Mutating a minibinder against a Malassezia Roadblock/LAMTOR2 domain

The binder covers a stretch of the target where a helix lies beside several strands and their connecting loops. The target is a Roadblock/LAMTOR2 domain-containing protein from Malassezia, and the binder is a helical protein of 92 residues. Every structure and effect described here comes from computation, and none has been measured.

Target sequence: MASAVPRPGEAPDEAVQILAHLTQHRQVRGCVTLTTDGRVLWSGGAAFVAGEGEATDALERVVQFVRDMLDVVTRHVDEVEADDELSLLRVRTKKYELLVTPSQKYVLVVMQEPGSG

Starting binder: SAEEFYLILKGFFLIVRAILHSIDPEFAEKHKDEFADIEKKIDKLREAIKKNPEKLFEKVKDKMYEVINDLDDDPEKALKYFQELLKIIEEQ

Here is the predicted structure of the unmutated complex.
Amino acid sequence: MASAVPRPGEAPDEAVQILAHLTQHRQVRGCVTLTTDGRVLWSGGAAFVAGEGEATDALERVVQFVRDMLDVVTRHVDEVEADDELSLLRVRTKKYELLVTPSQKYVLVVMQEPGSG
Amino acid sequence: SAEEFYLILKGFFLIVRAILHSIDPEFAEKHKDEFADIEKKIDKLREAIKKNPEKLFEKVKDKMYEVINDLDDDPEKALKYFQELLKIIEEQ
């Protein structure tokens, strides 16, 4: 069973468990929460967590890809319209889709099967 | 932390939306304006969500489970339950 490791005392443990259960859906490959400096707080799903709880190579690659994309996007978003900030970054390739939602302290990343839409 | 709960709730919505787009693209397209409105509401409610996250979670957790339980089998009910979840947040 792929699992996420909740952080005690940071958020309601049950809320984190609900999100972890949702990442077990067959359309979801994985989910990860990062600090803004790239440290993994928790992760879940078969793409990111091996059967013994170890982080996969895919997790590391996705984290680096997301960090590089956010570095570029967040530096330029307010150049298009002043005082704007990134709310959602969605990347669809032929093989997967990433949903990236930043906040002030954290980034949530969902990796899923590519949608038909 | 309060910011972490806000992120979890936003993530919950984004994953639900992603699953619905994958399993029923016509439903997802039909309701795309509703999904956009939900996302805007979550962003607008950021400070309300962060105010007392543990109390808020206790009020909404049953709806979160109801969304999950119907997601594959009844996308219309799953979306309805998510909208009810947001009404709970708006009313606190």

Each trial mutates the template, meaning the best design so far, and is compared with it. Mutations always refer to the binder.

I8, in the binder's first helix, rests against the target's A15, V16 and L19. Would I8W change how the binder holds the target? Yes, binding is predicted to weaken, and the starting design remains the template. No reliable bound arrangement emerges. The bulky indole may not fit where isoleucine meets the target's helix.

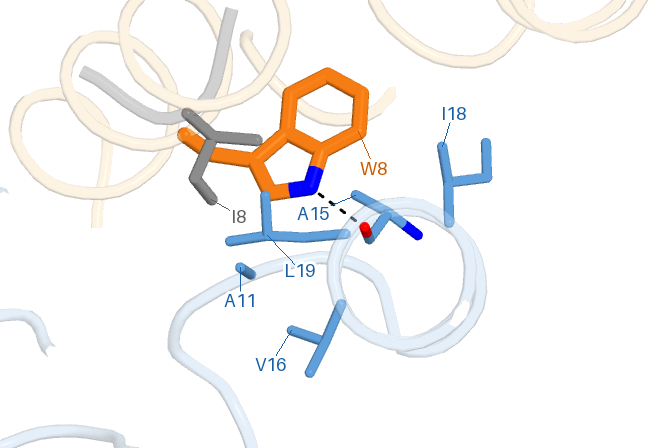
I8W beside the target's A15, V16 and L19, with the old side chain gray, the new one orange and target residues blue. Throughout, dashed lines are the polar contacts of just the one model drawn; the text follows the consensus of the predictions, so the two can differ.

The binder's L14, also in the first helix, touches the target's L88. What is the verdict on L14F? Very favorable: predicted binding is much stronger, and this becomes the template. The ring keeps L88 and reaches the target's L99, V100, T101, L108, V109 and V110. A broad, flat side chain seems to cover this largely nonpolar strand surface better than leucine does.

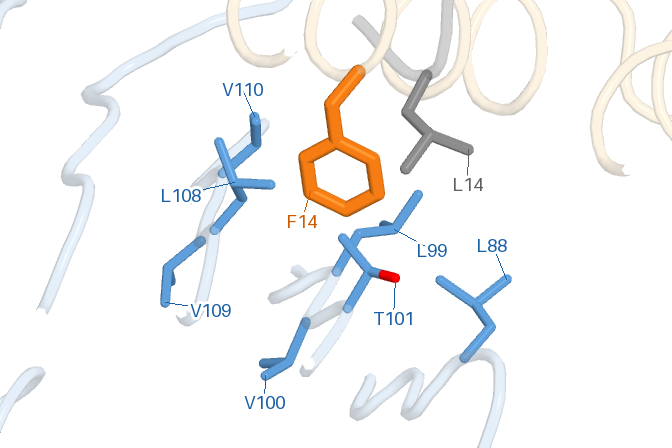
L14F with the target's L88, L99, T101, L108 and V110.

Consider R46M/F57W. R46, in the binder's second helix, sits near the target's like-charged K105, while F57, in the third, lies on the target's P12, E14, A15 and I18. Does the pair raise, lower or preserve binding? It lowers predicted binding sharply and is discarded. M46 makes no lasting contact, W57 loses P12, and the binder's Y65 loses its hydrogen bond to the target's E14. Tryptophan may crowd this edge, but either mutation could be responsible.

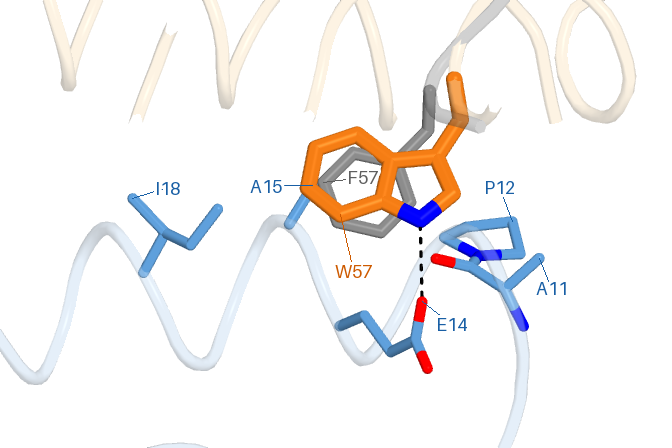
F57W with the target's P12, E14, A15 and I18.

E54, in the binder's third helix, only grazes the target's P12. Would E54S make a difference? Essentially none is predicted, so the template stands. Serine grazes P12 too, suggesting that this position is too peripheral for its charge to matter much.

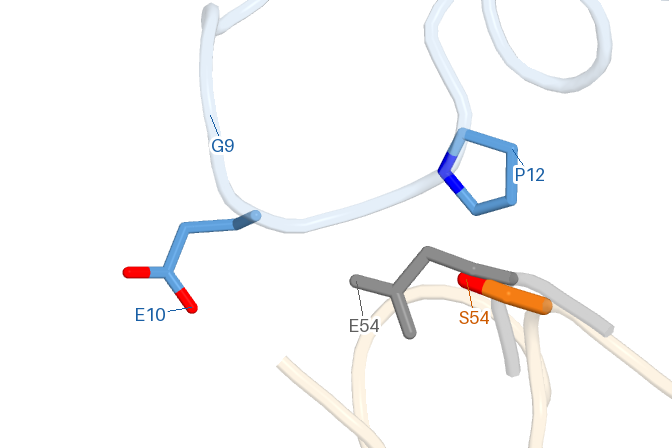
E54S near the target's G9, E10 and P12.

The binder's I15 nestles against the target's L19, L22 and C31. How does I15Q fare? Very unfavorably: predicted binding is far weaker, and isoleucine stays. The model finds no dependable placement for the binder. Glutamine's amide would probably have to shed water in an oily site with little to hydrogen-bond to.

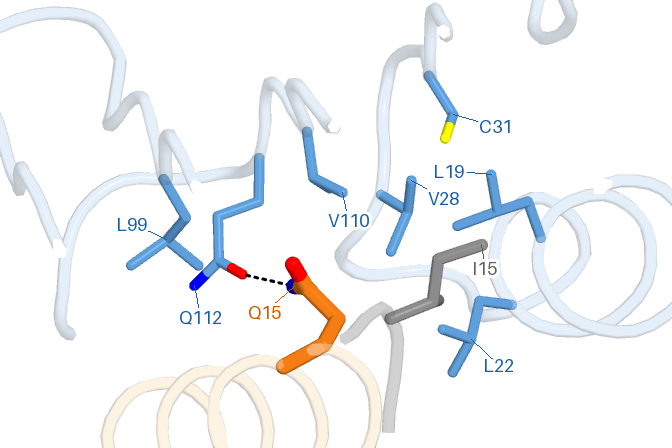
I15Q among the target's L19, L22, V28, C31 and V110.

Take G11M, at a first-helix glycine that scarcely meets the target's L19 and L108. Does binding rise, fall or hold? It rises greatly in the prediction, and M11 joins F14 in the template. Methionine contacts the target's L19, C31, W42 and L108, although the binder's I15 gives up L19. The long, flexible side chain likely fills a hydrophobic hollow that glycine leaves empty, and it may also steady the helix.

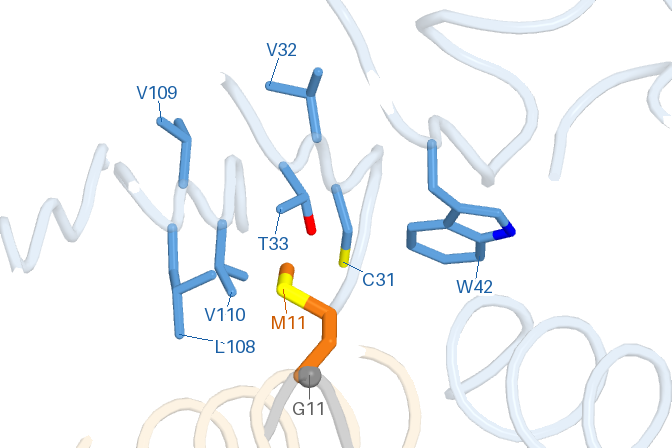
G11M with the target's C31, T33, W42 and L108.

With M11 lying against the target's L19, C31, W42 and L108, would M11V alter binding? Yes, it is predicted to be weaker, so methionine is kept. Valine retains L19 and W42 but loses C31 and L108. Being nonpolar is apparently not enough here, as the side chain also needs reach.

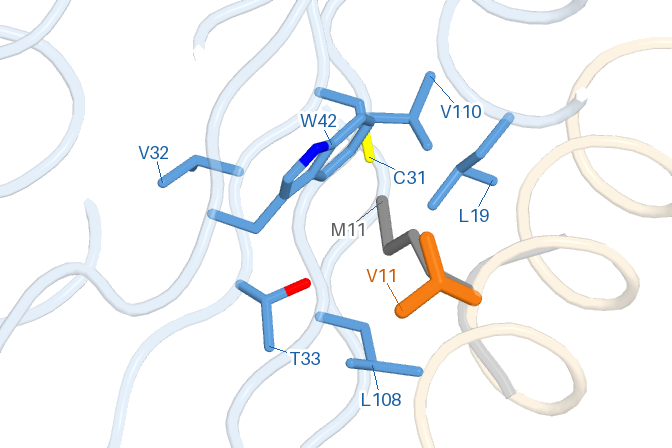
M11V with the target's L19, C31, W42 and L108.

R17, in the binder's first helix, has no stable partner on the template's interface. What is the verdict on R17Y? Indifferent: predicted binding hardly moves, and the mutation is not kept. Tyrosine does settle against the target's L99, so an added contact need not bring a gain, perhaps because this one lies at the rim.

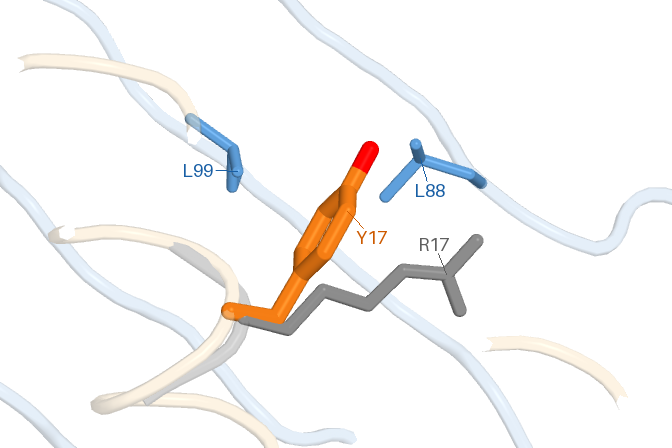
R17Y beside the target's L88 and L99.

Consider I23L, where the binder's isoleucine leans on Q27 in a target loop. Does it strengthen, weaken or preserve binding? It preserves predicted binding, and the template is unchanged. Leucine leans on the same glutamine, which seems indifferent to where the side chain branches.

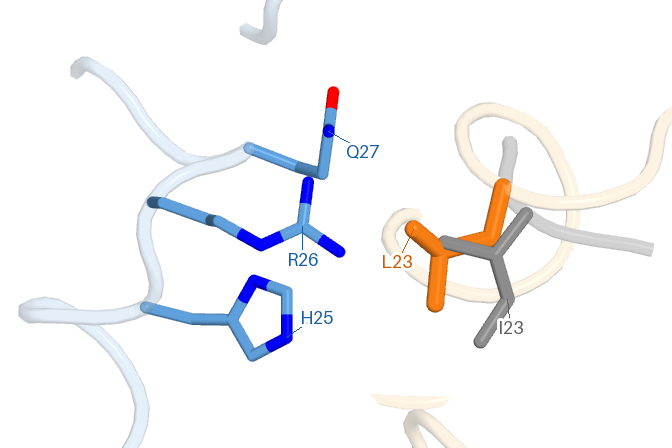
I23L near the target's H25, R26 and Q27.

The binder's H21 brushes the target's R90 and L99, while its L86, in the fourth helix, has no steady contact with the target. Would H21S/L86I bind any differently? Yes, more strongly according to the prediction, and both mutations enter the template. Neither new residue holds on to the target. Elsewhere, the binder's M11 gains the target's T33 and its A18 loses the target's V110. These contacts do not clearly explain the gain, and neither mutation can be credited alone.

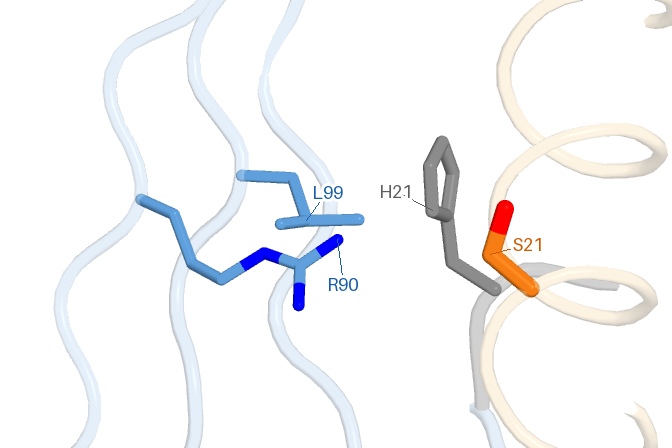
H21S near the target's R90 and L99.

The binder's F14 spreads over the target's L88, L99, T101 and L108 through V110, and its R46 remains near the target's K105. How does F14V/R46N fare? Very unfavorably: predicted binding drops steeply, and the pair is dropped. V14 keeps only T101 and L108, and N46 has no lasting contact. Uncovering the strands is a likely cause, though the change at 46 may contribute.

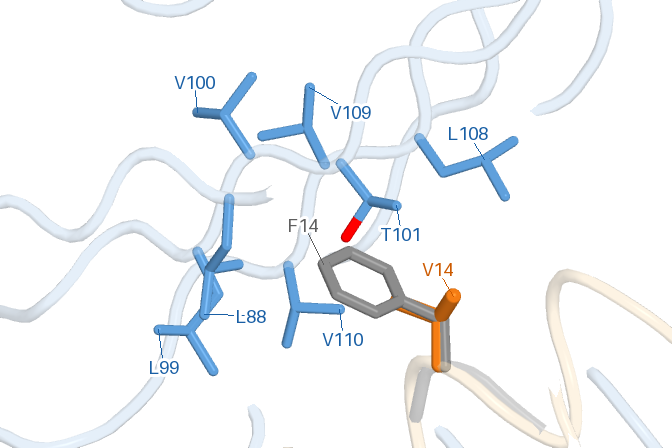
F14V with the target's L88, L99, T101, L108 and V110.

Take F12L, where the binder's ring lies along the target's I18, L19 and L22. Does it raise, lower or preserve binding? It lowers predicted binding greatly, so F12 stays. Leucine makes no steady contact, the binder shifts, and its F5 and I8 lose the target's A15 and V16, respectively. The ring probably helps seat the binder against the target's helix.

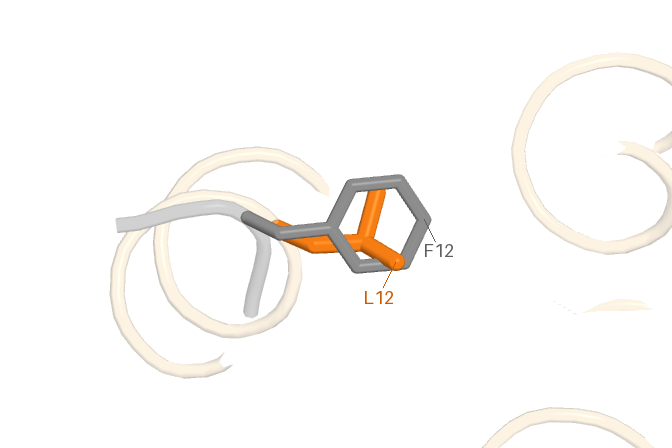
F12L with the old binder overlaid on the new pose and no target residue close enough to be drawn.

F14L restores the starting residue where the binder's ring covers the target's L88 and the strands around L99 and L108. Would it affect binding in this template? Yes, the prediction is weaker binding, and F14 is retained. Leucine keeps most of the strand contacts but loses L88, while the binder's E3 and K10 lose hydrogen bonds to the target's Y106 and S103. Leucine seems able to reach this surface without filling it as well.

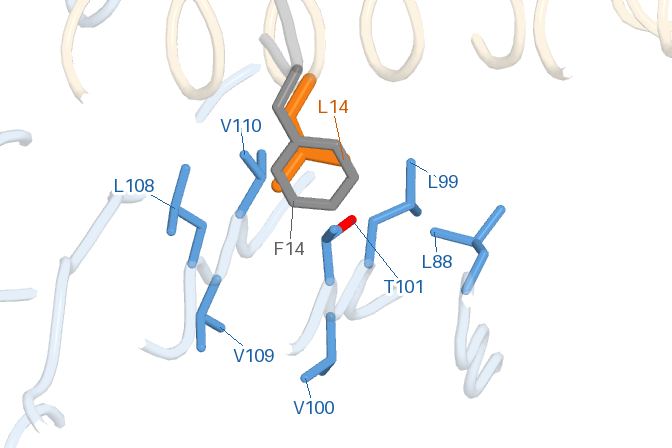
F14L with the target's L88, L99, T101, L108 and V110.

The binder's I19 sits against the target's L22, H25 and V28, and its D43, in the second helix, just skims the target's S103. What is the verdict on I19T/D43I? Very unfavorable: predicted binding is much weaker, and neither is kept. No trustworthy complex is obtained. A smaller, polar threonine may suit this mostly nonpolar niche poorly, but its effect cannot be separated from that of D43I.

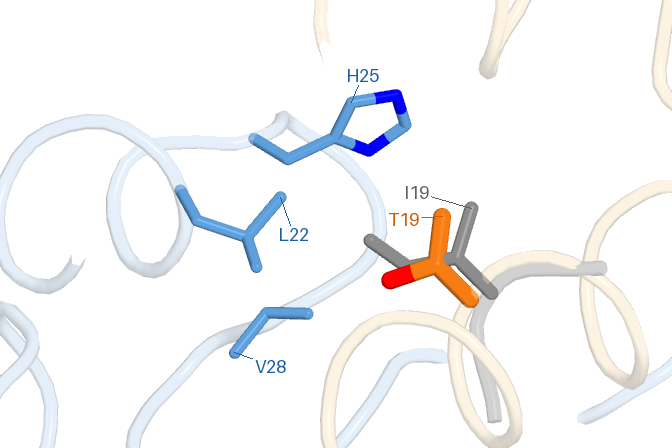
I19T with the target's L22, H25 and V28.

Consider E4L, near the start of the binder's first helix, where glutamate makes only glancing contact with the target's V16. Does binding rise, fall or hold? It falls sharply in the prediction, and E4 stays. Leucine meets the target's A11 and Y106, but the binder shifts. Its K10 loses the target's S103 and L108, and its E3 trades a hydrogen bond to the target's Y106 for others along S103 to K105. The new nonpolar contact may draw the helix into a poorer position.

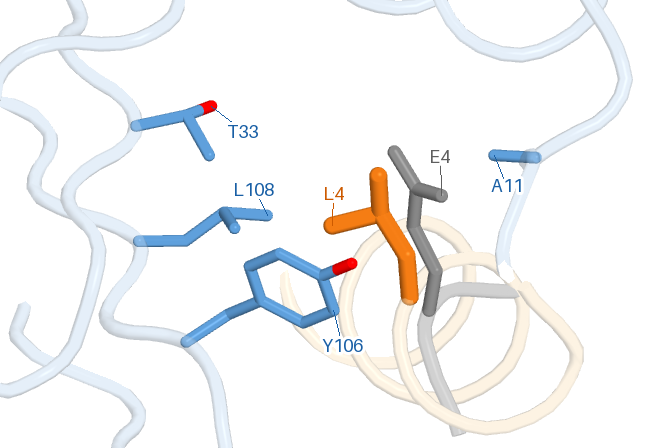
E4L with the target's A11, T33, Y106 and L108, the old binder overlaid on the new pose.

The binder's M11 touches the target's L19, T33, W42 and L108, and its F57 touches the target's E14, A15 and I18. Would M11A/F57Y change binding? Yes, it is predicted to be far weaker, and the template stands. A11 keeps only L19. Y57 adds the target's P12 and a hydrogen bond to E14, while the binder's Y65 loses its own bond to that glutamate. Emptying the hollow fits the valine result, though tyrosine may share the blame.

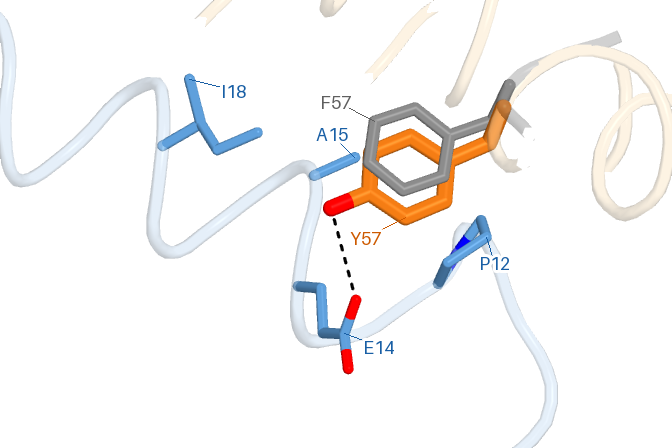
F57Y, made alongside M11A, with the target's P12, E14, A15 and I18.

With the binder's R46 near the target's K105 and its F57 on the target's E14, A15 and I18, how does R46E/F57Y fare? Unfavorably: predicted binding weakens, and the pair is not kept. E46 forms a salt bridge with K105, and Y57 keeps phenylalanine's contacts, but the binder's K10 and M11 lose the target's S103 and T33. An exposed salt bridge may be worth little, and which mutation causes the loss remains unclear.

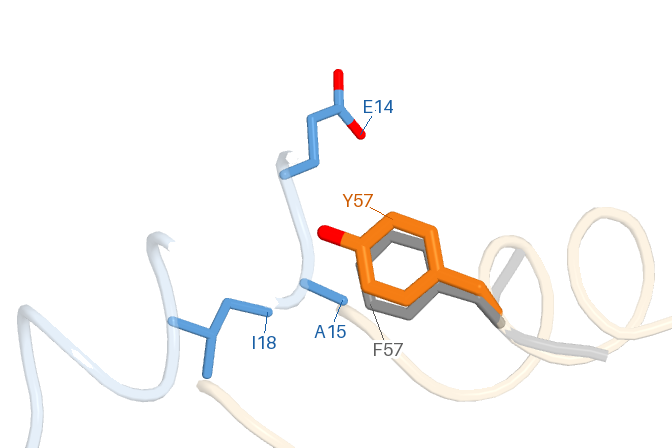
F57Y, made alongside R46E, with the target's E14, A15 and I18.

The best design overall carries G11M/L14F/H21S/L86I. Its interface is modelled with confidence, and it is predicted to bind far more strongly than the starting design.

Final binder: SAEEFYLILKMFFFIVRAILSSIDPEFAEKHKDEFADIEKKIDKLREAIKKNPEKLFEKVKDKMYEVINDLDDDPEKALKYFQELIKIIEEQ

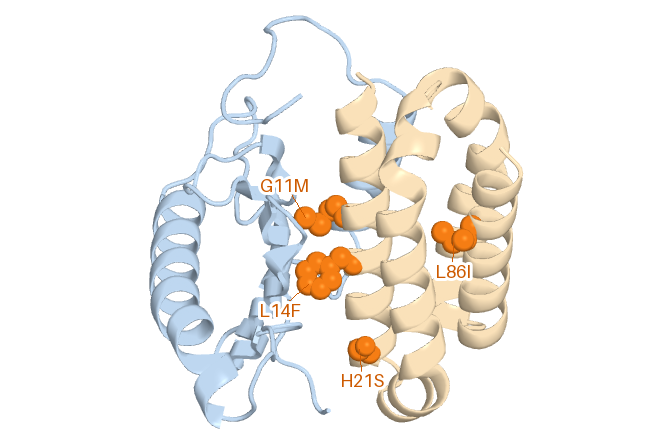
The final complex, with the target pale blue, the binder pale orange and side chains that differ from the start shown as orange spheres.

The predictions favor a first helix that presents a well-fitted hydrophobic face. Binder position 11 wants a long, flexible side chain such as methionine, reaching the target's L19, W42 and L108. Position 14 wants phenylalanine across the target's strands, and position 12 wants it against the target's I18, L19 and L22. Isoleucine suits positions 8 and 15 and, less certainly, 19. The binder's third helix adds F57 against the target's helix and polar links from K61 and Y65 to the target's E14 and from D72 to its H25 and R26, though none is tested alone. Positions 17, 23 and 54 tolerate the changes tried.

The predictions argue against shrinking positions 11, 12 or 14, or placing tryptophan at 8, glutamine at 15 or leucine at 4. Changes at 46 and 57 appear only in unfavorable pairs, so their individual effects remain open. What this target appears to reward most is nonpolar side chains of the right size and shape between its helix and strands.